The starting design is a 117-residue nanobody modelled against a nuclease from Cyanophyceae. All structures and all shifts in binding described here are computational predictions, and none has been checked by experiment. Residues are numbered sequentially along each chain, not by an antibody scheme.

Target: MLLTACQSMVPSQGLTVAVKGIMSGREFEVEGTTAAPDVTERIRLEGIDVPDVRQQPWGEAAKAQLEQQLRNQTVLLETDAEPRDAIGRRLAYVWQNGVLLNEMMVAKGYAIVTPHLPNSKYDQRLLHAQEYARVLGLGVWNPAQPLRVSPAEFRSQRRQERVGRGE

Starting nanobody: QVQLQESGGGLVQPGGSLRLSCAASGSFFSGFDMGWYRQAPGKQRELVAAIKDDGKPGYADSVKGRFTISRDNAKNTVYLQMNSLKPEDTAVYYCTAFNLRKLAIYWGQGTQVTVSS

A model of the two together, with the target as the first chain:
Amino acid sequence: MLLTACQSMVPSQGLTVAVKGIMSGREFEVEGTTAAPDVTERIRLEGIDVPDVRQQPWGEAAKAQLEQQLRNQTVLLETDAEPRDAIGRRLAYVWQNGVLLNEMMVAKGYAIVTPHLPNSKYDQRLLHAQEYARVLGLGVWNPAQPLRVSPAEFRSQRRQERVGRGE
Amino acid sequence: QVQLQESGGGLVQPGGSLRLSCAASGSFFSGFDMGWYRQAPGKQRELVAAIKDDGKPGYADSVKGRFTISRDNAKNTVYLQMNSLKPEDTAVYYCTAFNLRKLAIYWGQGTQVTVSS
């Protein structure tokens, strides 16, 4: 018997944590990744990038969307082969009530897919979500307000501007 | 759970037309966006057309101007009118329903479209 694919299934393993603060549309702070009380940790949503908060209008929109989902909530963190980025943030697939939030952010057009080998567990789901957002002109794909440069390119341009000003 | 039944696939000559239909079961049709994916031999599955619950359509560049997606909410049915068909359109076509609240994609079984002389 063939079953319809269900994208709401959560992994059997992961860490349940309490959300303490939102930094951007892809980064938030949690408590409960260790047994030690009051230790917090930064989480980055794996496999996606979001517009910088200065990348109007979508950077603030992406942050607001993540805040709306996560304020005062608990989430399940799932890690892939590489658990941390270069500056020590935990890379995670983030689940809430059976929803993969990495995928939600992409499907609504607040994020773009940025493959990051060897972490590839949900790449196909993320790419399908991006196709959906792009075909329907959602968020950053809105032809009336397109994202003119990628989030990575925007950050690179700002770094070069800061170096030129001596920052 | 959403169930999707596709029909209308078949063999057609280049330049011909087909209309695919997808009947969706249940009360979920209202509030769902609908779409059509295709998968050609040896290729990744790709979304070719989608339509929001309010009727706003969208298309991949490869089919824009040739394909038209529509929905009939009274019949819980989505259609894909495919005109000016090319051999490159040969694929299995899958109806999809997308629930943004649950972030779930429901897939039909697929219907074969073959464009060949």

The nanobody sits on a largely helical surface. D33 in CDR1 hydrogen-bonds to and packs against target Y132, while A50 and K52 in CDR2 rest on target L136. In CDR3, F98 contacts target A107 and Y132, and L103 covers target V99, E103 and M104. The framework also takes part, with L47 against target E131, Y132 and V135, and Y37 and W107 against target H128.

Each mutant is compared with the baseline, the best design up to that point.

## Mutant 1

With G58L in CDR2 and F98M in CDR3, the modelled interface deteriorates sharply. G58 grazes target V135 and L136, and F98 lies against target A107 and Y132. The mutant has no reliable pose, so either added bulk at 58 or the lost ring at 98 could be responsible.

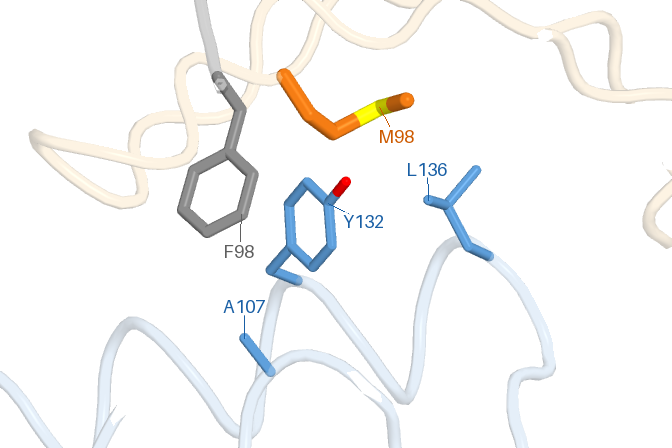
F98M near target A107, Y132 and L136, with the old side chain gray, the new one orange and target residues blue. Here and below, any dashes link polar atoms that lie close in one sampled model; only those that persist from model to model count as bonds in the text.

## Mutant 2

L100V, in CDR3, scores above the baseline and is carried forward. Leucine only brushes target Y132, whereas valine packs against it in a shifted pose. The shorter, β-branched side chain may let the loop settle more snugly.

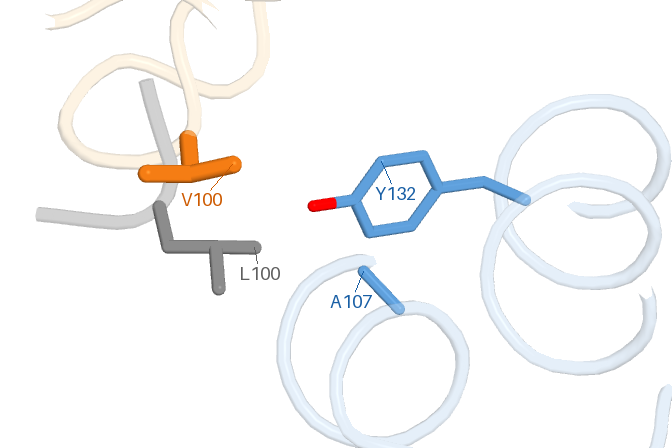
L100V with target A107 and Y132.

## Mutant 3

G58W and K102Y (CDR3) together score far below the baseline. Both original residues make marginal contacts, G58 with target V135 and L136 and K102 with target Q7. With two aromatic rings in their place, no dependable binding mode emerges.

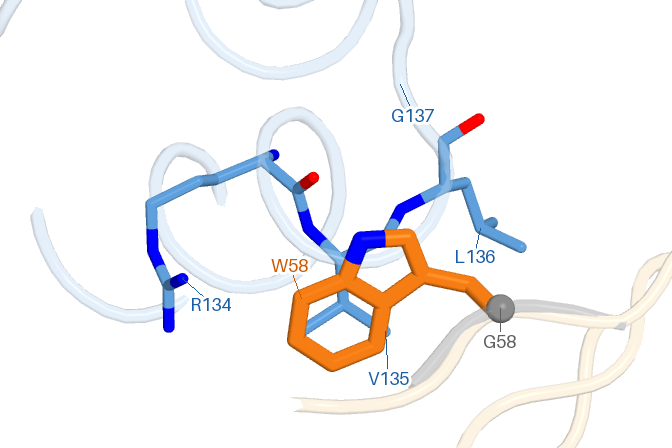
G58W overlaid on the baseline pose, beside target R134 to G137.

## Mutant 4

G58I alone makes the modelled interface much worse. Isoleucine might seem a match for the hydrophobic target V135 and L136, yet the nanobody can no longer be placed with confidence. Glycine probably leaves room for these residues to approach, or permits a backbone shape that CDR2 needs.

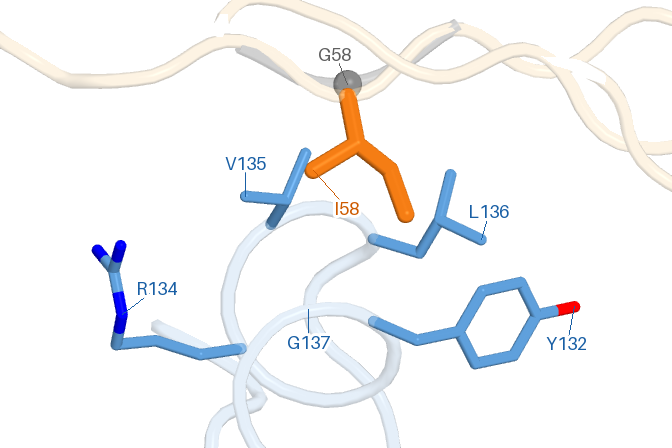
G58I overlaid on the baseline pose, near target Y132, V135 and L136.

## Mutant 5

G58T with F98Y falls well below the baseline, leaving the pose uncertain. Threonine adds a branched side chain beside target V135 and L136, and tyrosine adds a hydroxyl to the ring that meets target Y132. The loss of glycine could suffice to explain the result.

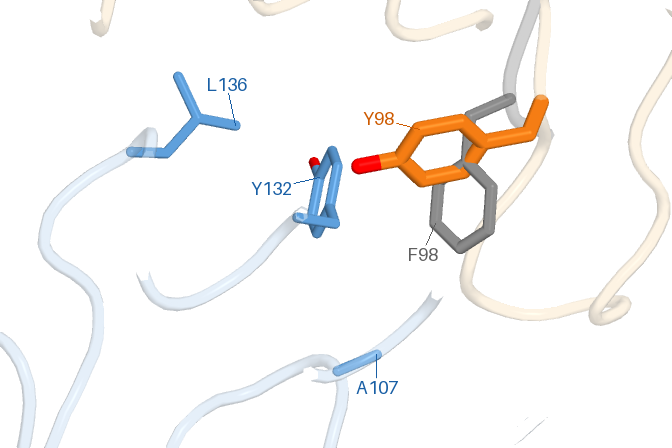
F98Y overlaid on the baseline pose, with target A107, Y132 and L136.

## Mutant 6

Under A50S and A104S (CDR3), the modelled interface deteriorates severely and no clear pose remains. A50 rests on target L136, while the nanobody's A104 has no consistent partner. A hydroxyl may be unwelcome against leucine, though an effect on CDR3 shape is also possible.

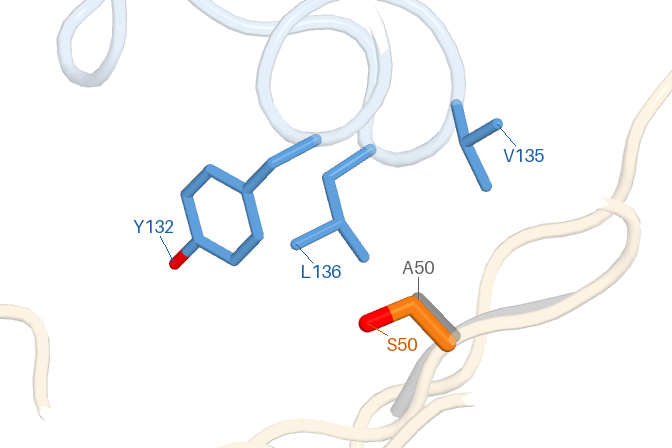
A50S with target Y132, V135 and L136.

## Mutant 7

G58R combined with F98Y scores far below the baseline. Arginine brings length and charge to the slight contact with hydrophobic target V135 and L136, and the pose is unresolved. Tyrosine's own effect at target Y132 is again obscured by the change at 58.

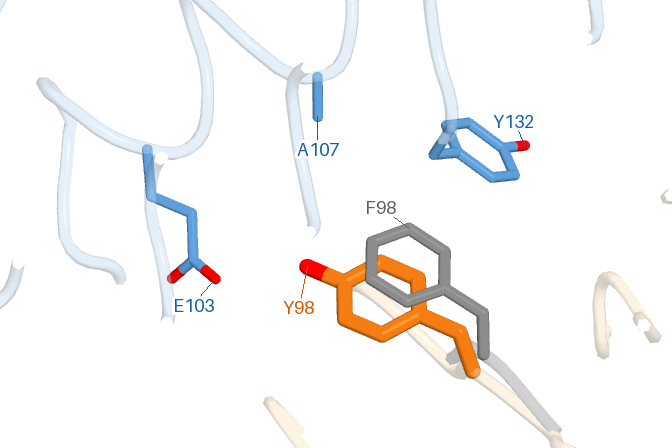
F98Y overlaid on the baseline pose, with target E103, A107 and Y132.

## Mutant 8

F98E and L103F cause a large decline in the modelled interface, with no trustworthy pose. Glutamate puts a charge where a ring lay against target Y132. Phenylalanine may also be too broad for the leucine's site on target V99, E103 and M104.

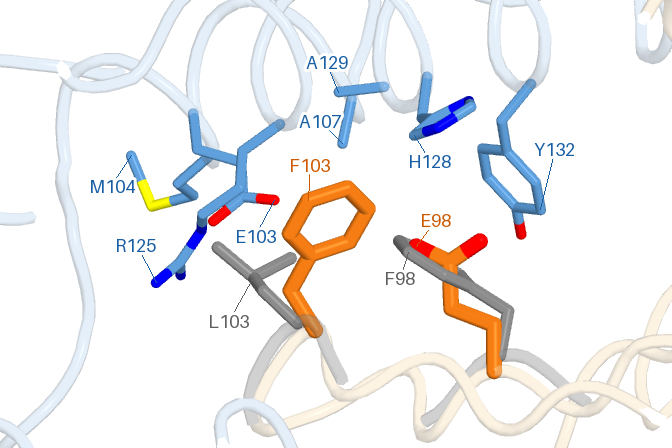
L103F and F98E overlaid on the baseline pose, with target residues including E103, M104, A107 and Y132.

## Mutant 9

The pair G58M and R101S (CDR3) scores much lower than the baseline and gives no settled pose. R101 only skims target V99, so little direct contact is at stake there. The result is consistent with even a flexible side chain fitting poorly at 58.

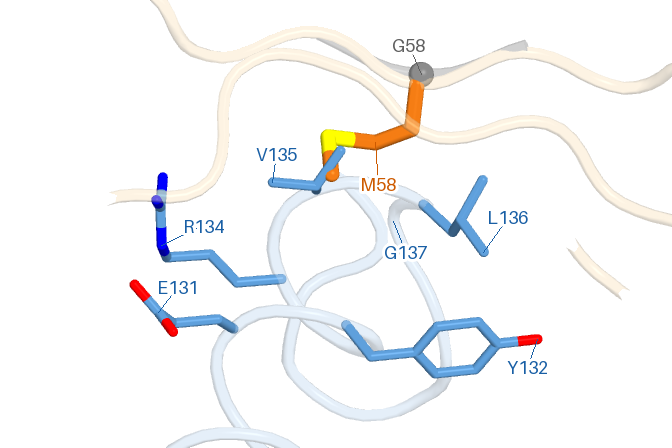
G58M overlaid on the baseline pose, near target E131, V135 and L136.

## Mutant 10

With Y59W in CDR2 and L103N, the modelled interface deteriorates markedly and the pose becomes unreliable. Y59 lightly touches target V135, whereas L103 sits on target V99, E103 and M104. A short, polar asparagine plausibly forfeits that packing, although the larger tryptophan may contribute.

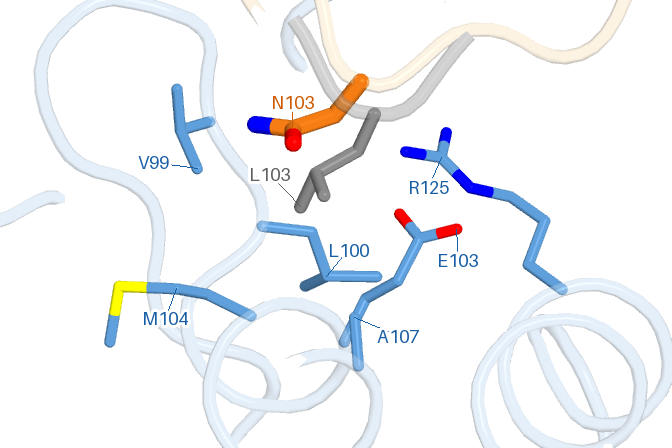
L103N overlaid on the baseline pose, with target residues including V99, E103 and M104.

## Mutant 11

A50W plus G58V lands far below the baseline, without a credible pose. Both changes enlarge small residues beside target L136. Crowding is a likely explanation, despite the hydrophobic character of the replacements.

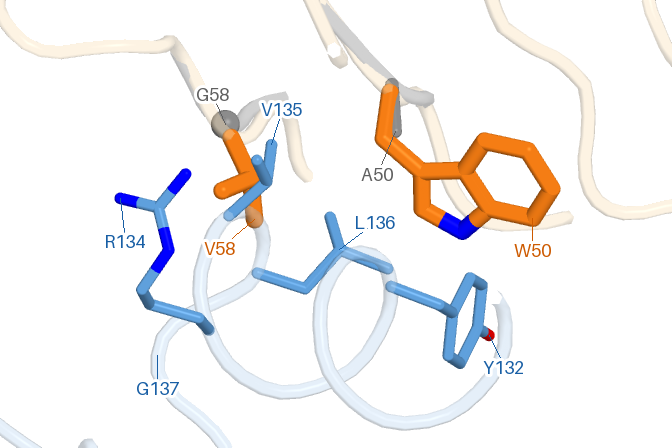
A50W and G58V overlaid on the baseline pose, near target Y132, V135 and L136.

## Mutant 12

With K102R and L103M, the modelled interface improves, and both changes enter the baseline. Methionine keeps leucine's contacts with target V99, E103 and M104 and also reaches target A107, perhaps because it is longer and more flexible. Position 102 trades a faint contact with target Q7 for one with target V99. The pose shifts, and the nanobody's I105 stops packing on target H128. Neither change can be credited separately.

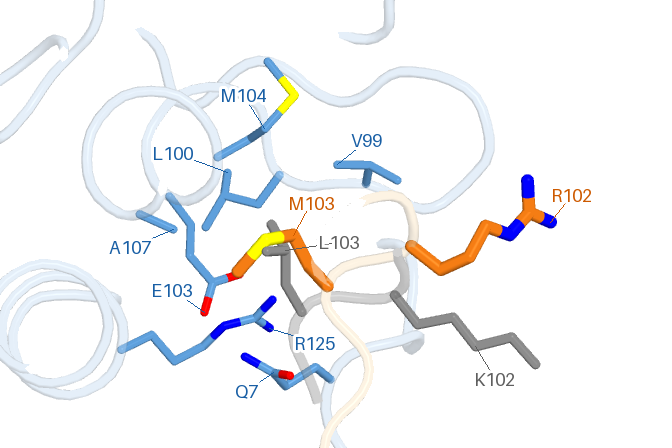
L103M and K102R with target residues including Q7, V99, M104 and A107.

## Mutant 13

D33S and F98N score far below the baseline, and the pose is no longer well defined. Both positions engage target Y132, D33 through a hydrogen bond and F98 through packing. Shortening one and removing the other's ring probably leaves that tyrosine poorly held.

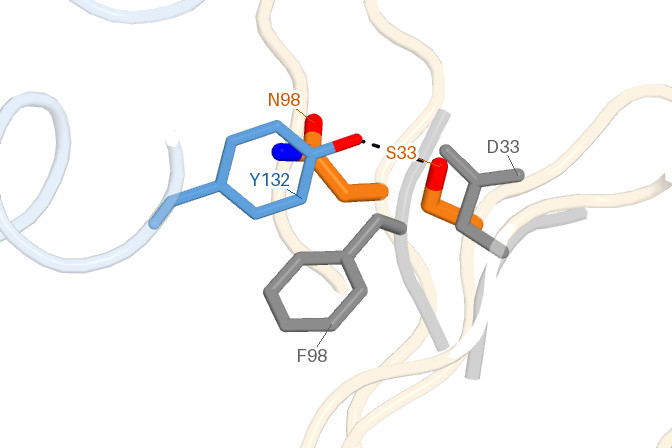
D33S and F98N with target Y132.

## Mutant 14

After A50E and F98L, the modelled interface deteriorates steeply, with no convincing pose. Glutamate places bulk and charge where alanine met target L136. Leucine stays hydrophobic but offers target Y132 no aromatic face. Either could account for the decline.

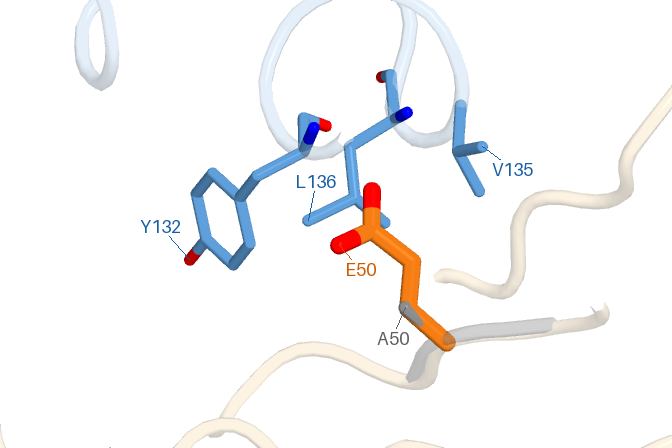
A50E overlaid on the baseline pose, with target Y132, V135 and L136.

## Mutant 15

V100L with Y106R (CDR3) scores about level with the baseline and is not retained. Valine now contacts target K108 and Y132, and leucine keeps only Y132. Y106 packs on target A5, whereas arginine merely grazes target T4. These reduced contacts do not explain the unchanged outcome.

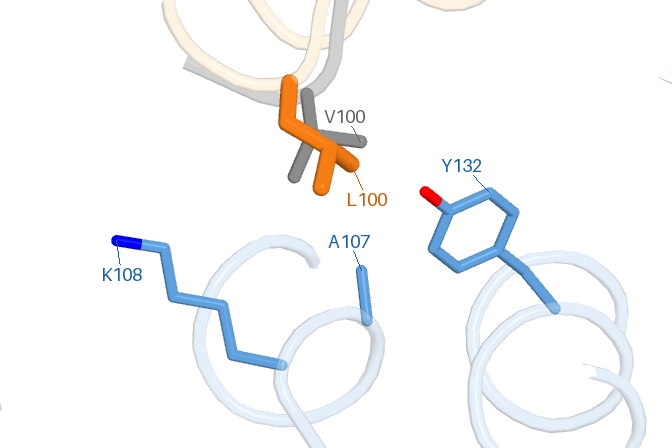
V100L with target A107, K108 and Y132.

## Mutant 16

V100I and I105T (CDR3) improve the modelled interface and are carried forward. Position 100 moves from target K108 and Y132 to target A107 and K108, while threonine retains isoleucine's light contact with target T4, A5 and C6. Isoleucine's extra carbon on a β-branched side chain may suit the helix surface, but the gain belongs to the pair.

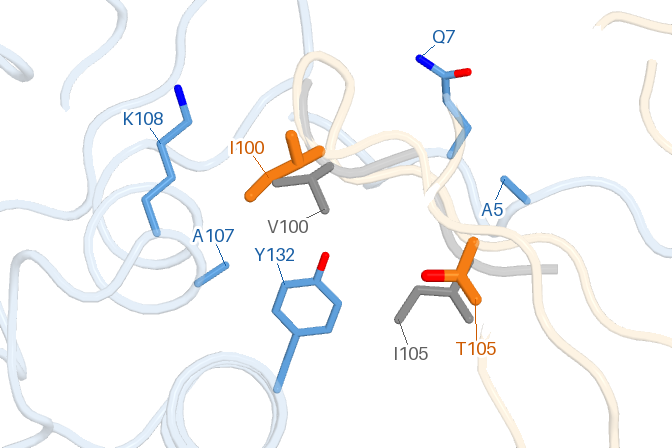
V100I and I105T with target A5, Q7, A107, K108 and Y132.

## Mutant 17

Y59F and T105Y leave the modelled interface essentially as good as before, and the baseline stands. Position 59 keeps a backbone-to-backbone hydrogen bond with target V135, which needs no side-chain hydroxyl. At 105, tyrosine replaces slight contacts with target T4, A5 and C6 by packing on target Q7 and H128, without a net gain.

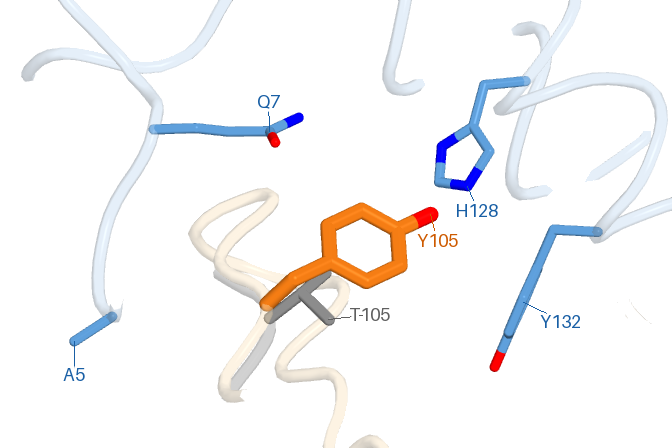
T105Y with target A5, Q7, H128 and Y132.

## Final design

Mutant 16 is the best design overall. It carries L100I, K102R, L103M and I105T, all in CDR3, and scores far above the start with a confidently predicted interface.

Final nanobody: QVQLQESGGGLVQPGGSLRLSCAASGSFFSGFDMGWYRQAPGKQRELVAAIKDDGKPGYADSVKGRFTISRDNAKNTVYLQMNSLKPEDTAVYYCTAFNIRRMATYWGQGTQVTVSS

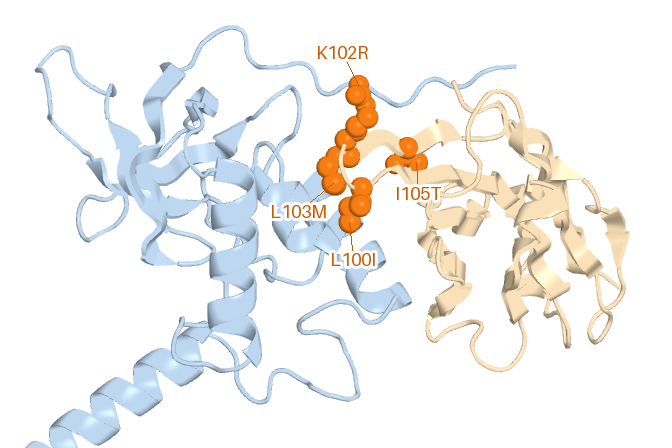
The final complex, with the target pale blue, the nanobody pale orange and side chains that differ from the start as orange spheres.

## What the predictions favor

The modelled interface centers on target Y132, V135 and L136. D33 supplies a hydrogen-bonding carboxylate and F98 an aromatic ring for target Y132. A50 and K52 pack on target L136, and K56 hydrogen-bonds to its backbone. L47 packs on target E131 and V135, and the backbones of L47 and Y59 bond to target E131 and V135, respectively.

In CDR3, the predictions favor aliphatic side chains along the target helix bearing E103, M104, A107 and K108, with a β-branched residue at 100 and flexible methionine at 103. Y106 contacts target T4 and A5, although it and position 105 appear more tolerant of change.

Above all, the predictions favor keeping glycine at 58: every replacement tried accompanies a large decline, including isoleucine on its own. They also argue against replacing D33, A50 or F98, or placing phenylalanine or asparagine at 103, though that evidence comes only from paired changes.